# A minibinder against a PepSY-like protein from Sphingobacterium

## The starting design

Our target is a putative beta-lactamase-inhibitor-like, PepSY-like domain-containing protein from Sphingobacterium.

The target sequence: MRRRHISFFGFLILVLSAAGASGQDKNSSVAKLPQKAKDFLNAHYARIDVASVSEDVQSWFESNVYRVILRDGKRIAFDESGNWKEVDGKRAALPFNLIPADVRAYVARSFPRTEVVRMKRNKHRYHVAISNGLQLEFNNKGEFIKIKQQ

We begin with this 93-residue minibinder: EEGELITEAEFEEWKRQGEGFSPEQQRQHLLAGFMHRTMERSSLSPEKRKQLLNAANEWLDENPDASPEDVREKYNELFREFAAEQRRERAAQ

The binder's helix 2 supplies most of the interface. Its Gln25, Gln28 and His29 meet the target's Tyr106, Phe144, Lys146 and Ile147, while Leu31, Ala32, Met35, His36 and Met39 lie across a largely nonpolar surface that includes Phe111, Leu134 and Ile147. On one flank, the binder's Gln17 and Phe21 reach a target helix at Arg109 and Tyr106. On the other, Leu53 of helix 3 rests against the target's Ile147 and Gln149.

Every structure and binding effect we will see comes from computation, not experiment. At each step we mutate the current lead and compare the result with it.

## Helix 2 and the target's aromatic residues

We start with His36→Ala, which is predicted to be advantageous and gives us a new lead. The histidine leans on the target's Phe111 and hydrogen-bonds to Asn132. Alanine gives up that bond but still meets Phe111. Nearby, the binder's Met35 gains contact with Leu134, while Ala32 loses Phe111. A small nonpolar side chain may let the helix settle more comfortably on this surface.

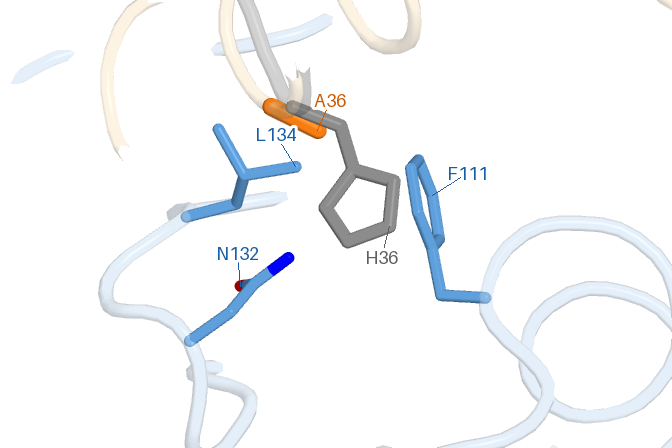
His36→Ala beside the target's Phe111, Asn132 and Leu134, with the old side chain in gray, the new one in orange and target residues in blue. Throughout, dashed lines are the polar contacts of just the one model drawn; the text counts only contacts that most of the models share.

Next comes His29→Phe, and it is predicted to be severely damaging. His29 both touches the target's Tyr106 and hydrogen-bonds to it. With phenylalanine, the binder can no longer be placed reliably on the target, so we have no new contacts to read. The likely explanation is that this site needs a polar ring, and phenylalanine brings extra bulk without that hydrogen bond.

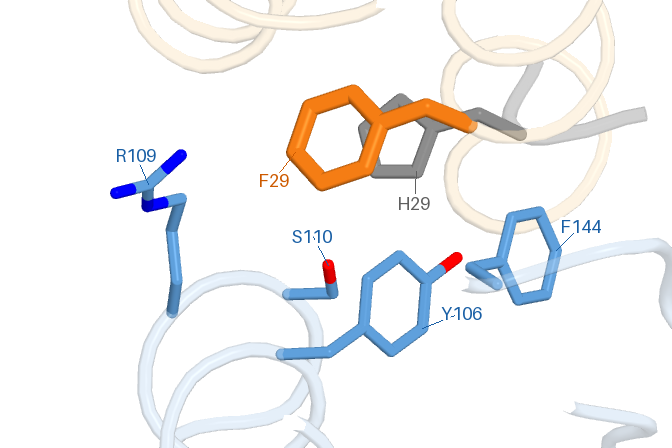
His29→Phe, shown with the target's Tyr106, Arg109, Ser110 and Phe144.

## Helix 1 at Arg109

In helix 1, Gln17→Pro is predicted to be tolerated, leaving the lead unchanged. The glutamine lies against the target's Arg109, with hydrogen bonds involving the backbone of each residue. Proline keeps no lasting contact, but the binder's Trp14 now reaches Ser110 and Phe111, and Phe21 reaches Phe144. Those gains may offset the loss.

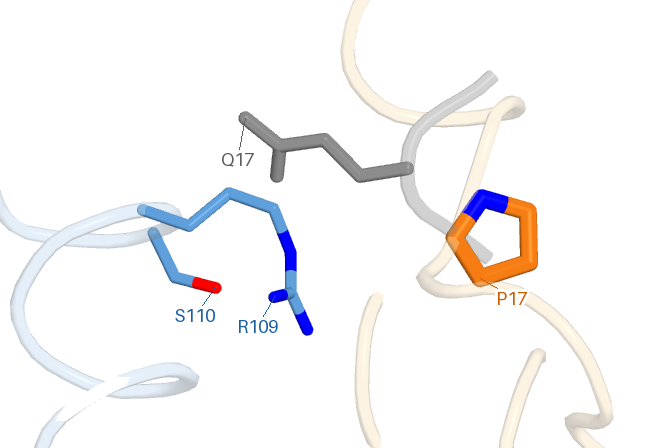
Gln17→Pro near the target's Arg109 and Ser110.

At the same position, Gln17→Glu is predicted to be damaging, and we set it aside. We might expect a salt bridge, yet glutamate only grazes Arg109 and loses glutamine's hydrogen bonds. The binder's Phe21 also leaves Tyr106, and Met39 shifts from Gly133 to Asn132, while Leu53 gains Lys148 and Asn57 bonds to the Ile147 backbone. Since proline loses the same bonds at no net cost, the trouble may be a poorly paired charge, or the rearrangement that accompanies it.

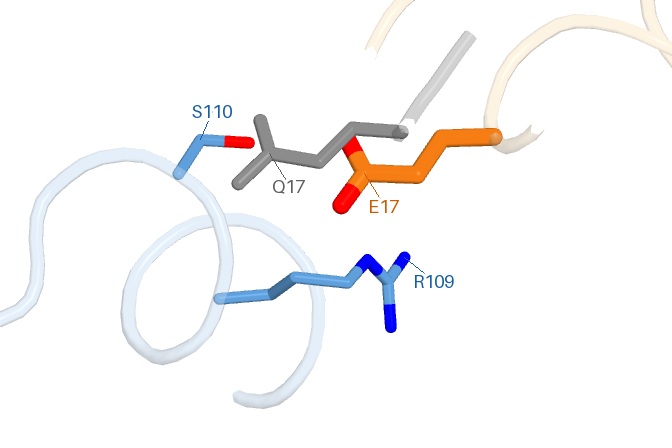
Gln17→Glu with the target's Arg109 and Ser110.

## Along Leu134, Ile147 and Gln149

Back in helix 2, Met35→Leu is predicted to be tolerated, with no gain to carry forward. Both side chains cover the target's Leu134 and Ile147, which suggests that either hydrophobic shape can do this job.

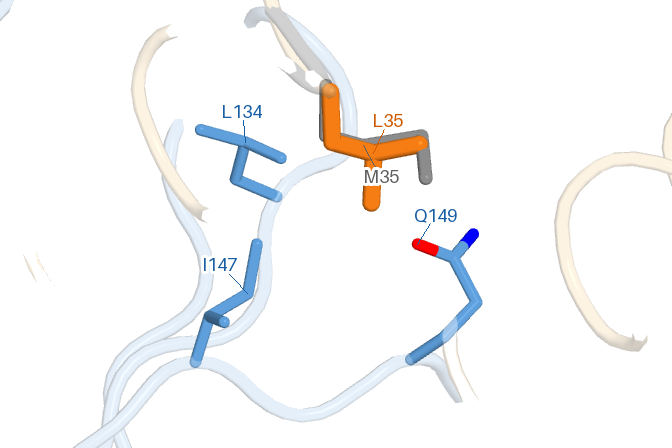
Met35→Leu among the target's Leu134, Ile147 and Gln149.

For Lys50→Ala, in helix 3, the prediction is essentially no change. Lysine's long side chain rests on the target's Gln149, whereas alanine hardly reaches it. That contact appears to contribute little, and the lead keeps its lysine.

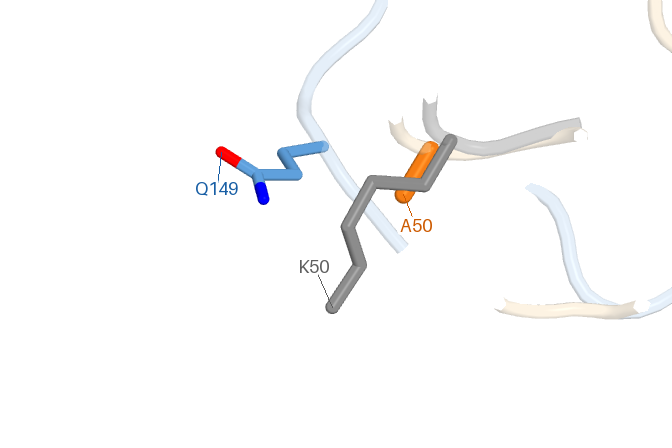
Lys50→Ala next to the target's Gln149.

## The flanking helices

We return to helix 1 with Gln17→Leu, which is predicted to be advantageous and joins Ala36 in the current lead. Leucine drops glutamine's hydrogen bonds but stays against the target's Arg109. The binder's Phe21 adds a contact with Phe144, and Lys50 one with Gln150.

An arginine has a hydrocarbon stem as well as a charged tip, and leucine plausibly suits that stem. This reading fits the other variants, since proline loses the contact and charged glutamate scarcely makes it. The Phe144 contact also appears with proline, so it is unlikely to explain the gain alone.

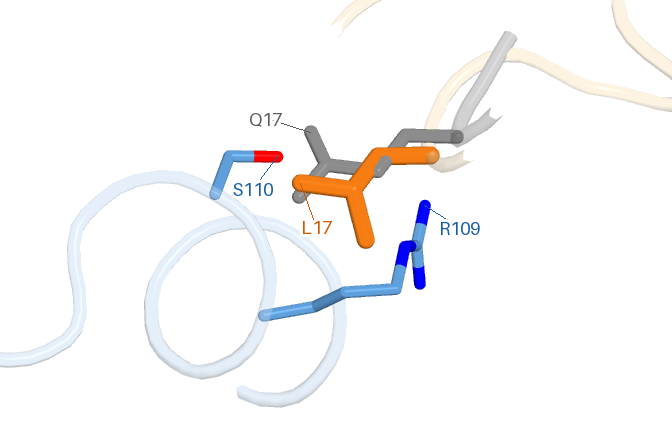
Gln17→Leu alongside the target's Arg109 and Ser110.

Over in helix 3, Asn57→Gln is predicted to be tolerated. Asparagine has no persistent partner, while the longer glutamine hydrogen-bonds to the backbone of the target's Ile147. Meanwhile, the binder's Lys50 loses Gln150. The new bond brings no net benefit, so Asn57 stays.

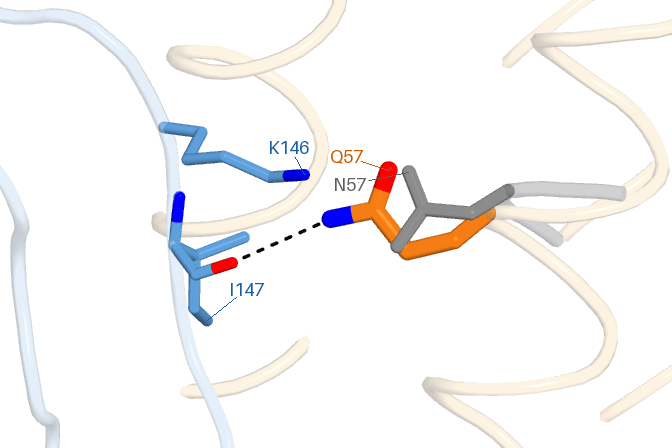
Asn57→Gln near the target's Lys146 and Ile147.

Trp14→Tyr, in helix 1, is predicted to make little difference and is not kept. Tryptophan only brushes the target's Ser110, and the smaller tyrosine ring makes no consistent contact. There seems to be little here to lose.

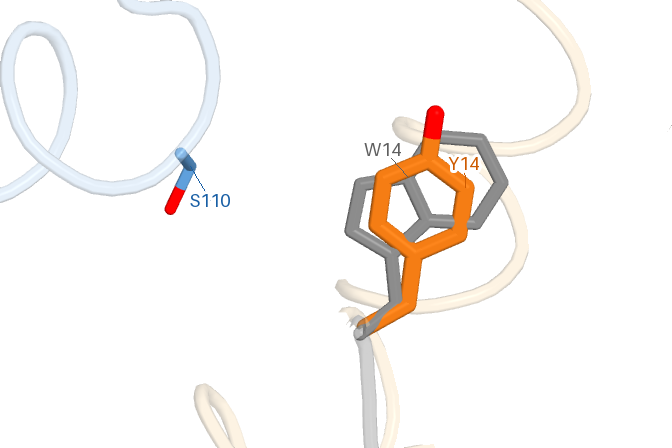
Trp14→Tyr beside the target's Ser110.

The next step, Pro46→Glu in helix 3, is predicted to be tolerated. Proline stays clear of the target, and glutamate just skims Gln150, its last residue. Such a glancing touch apparently adds nothing, and we retain proline.

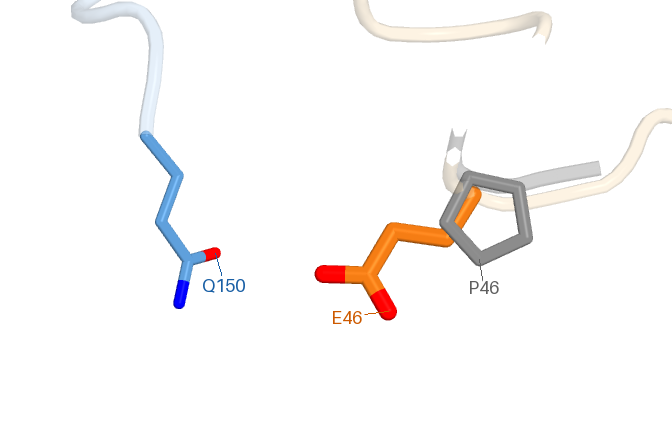
Pro46→Glu with the target's Gln150.

## Ile147 and the target's C-terminal tail

In helix 2, Leu31→Val is predicted to be damaging, so leucine remains. In the current lead, Leu31 only lightly meets the target's Ile147, and valine actually makes firmer contact. The contacts therefore do not explain the result. One possibility is that valine, branched close to the backbone, is less suited to a helix and unsettles the binder's main binding element.

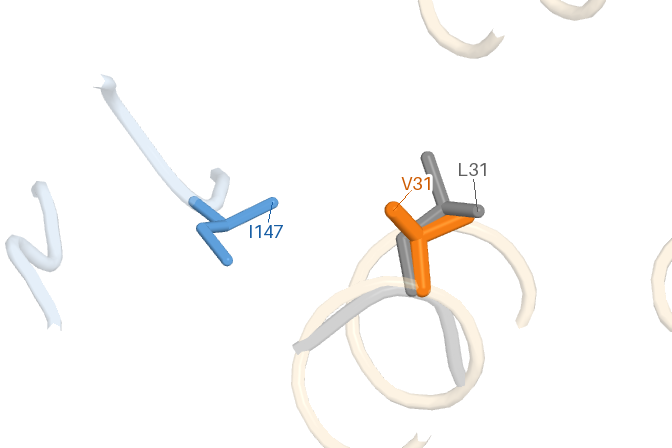
Leu31→Val next to the target's Ile147.

Gln51→Glu, in helix 3, is predicted to be neutral, and the lead stands. Neither side chain engages the target, so the added negative charge presumably sits in solvent.

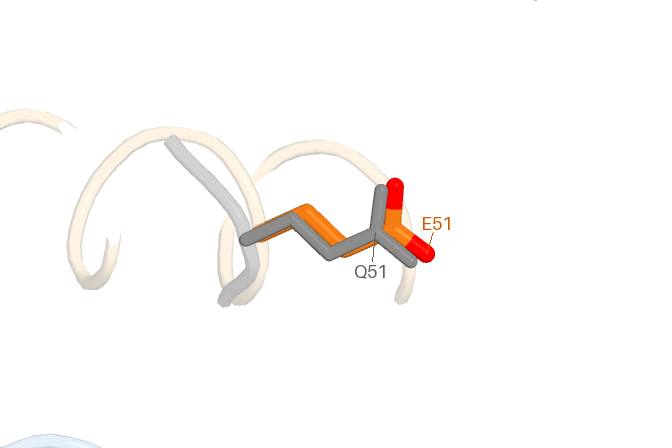
Gln51→Glu, with no target residue close enough to be drawn.

One turn along the helix, Asn54→Ser is predicted to be tolerated. Asparagine touches and hydrogen-bonds to the target's Gln149, while the shorter serine makes only a faint contact. We keep asparagine, although its bond looks dispensable.

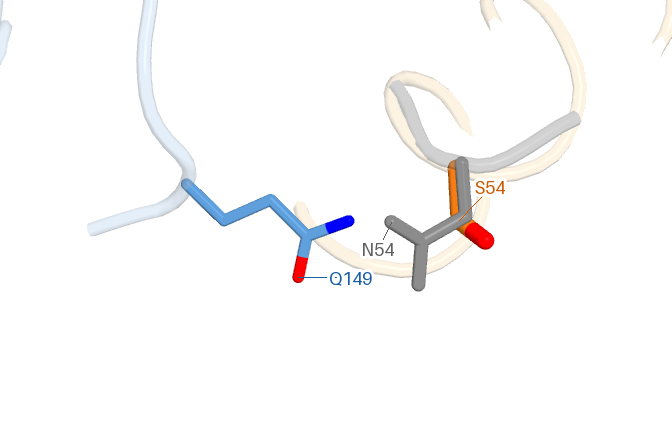
Asn54→Ser beside the target's Gln149.

With Asn54→Asp, the predicted outcome is again level with the lead, and the mutation is not adopted. Aspartate loses hold of Gln149 altogether, while the binder's Leu53 picks up Lys148. As with serine, the bond seems to be worth little, perhaps because water can readily replace it at this edge.

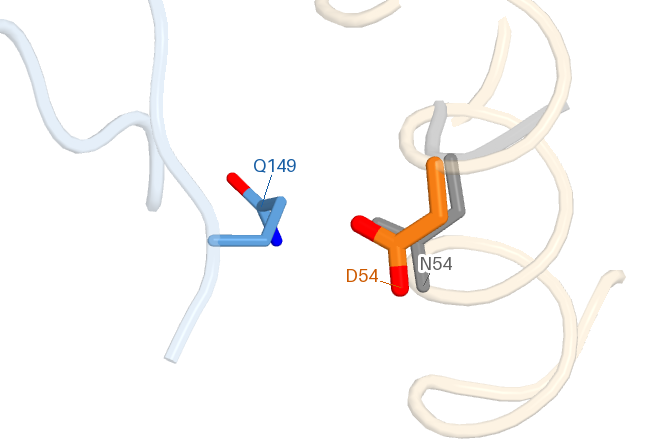
Asn54→Asp near the target's Gln149.

Pro46→Gly is predicted to be tolerated, with no advantage over the lead. Neither residue holds a contact with the target, and the binder's Lys50 slips off Gln150 without evident cost. Position 46 appears to accept rigid, flexible and charged residues alike.

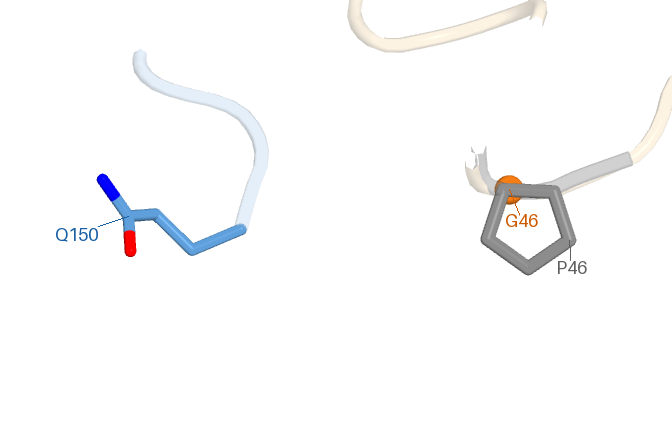
Pro46→Gly, shown with the target's Gln150.

## The complete interface

The best design overall carries Gln17→Leu/His36→Ala. It is predicted to bind better than the starting design, and its interface is modelled with confidence.

Its sequence: EEGELITEAEFEEWKRLGEGFSPEQQRQHLLAGFMARTMERSSLSPEKRKQLLNAANEWLDENPDASPEDVREKYNELFREFAAEQRRERAAQ

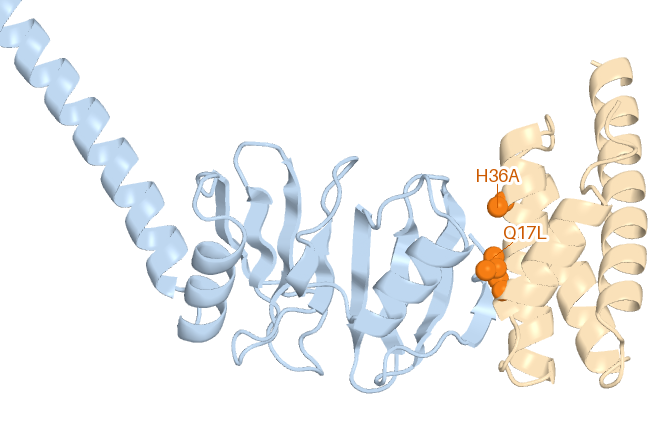
The whole final complex, with the target in pale blue, the binder in pale orange and the side chains that differ from the start as orange spheres.

So what does this target want from a binder? The predictions favor a helix laid across its Phe111, Leu134 and Ile147, with a small nonpolar residue at binder position 36, methionine or leucine at 35, and leucine rather than valine at 31. Beside that surface they favor His29, with its hydrogen bond to the target's Tyr106, and on the flank a hydrophobic Leu17 against Arg109.

The binder's Gln25 and Gln28 bond to the target backbone at Phe144 and Ile147, while Phe21, Ala32, Met39 and Leu53 supply nonpolar contact. None of these is mutated here, so their importance is inferred from the structure alone. Positions 14, 46, 50, 51, 54 and 57 accept the substitutions we have seen, and gaining or losing a polar contact along helix 3 changes little.

The predictions argue against phenylalanine at 29 most strongly, and also against glutamate at 17 and valine at 31. On this target, they favor well-fitted nonpolar side chains around the His29–Tyr106 pairing over simply adding hydrogen bonds.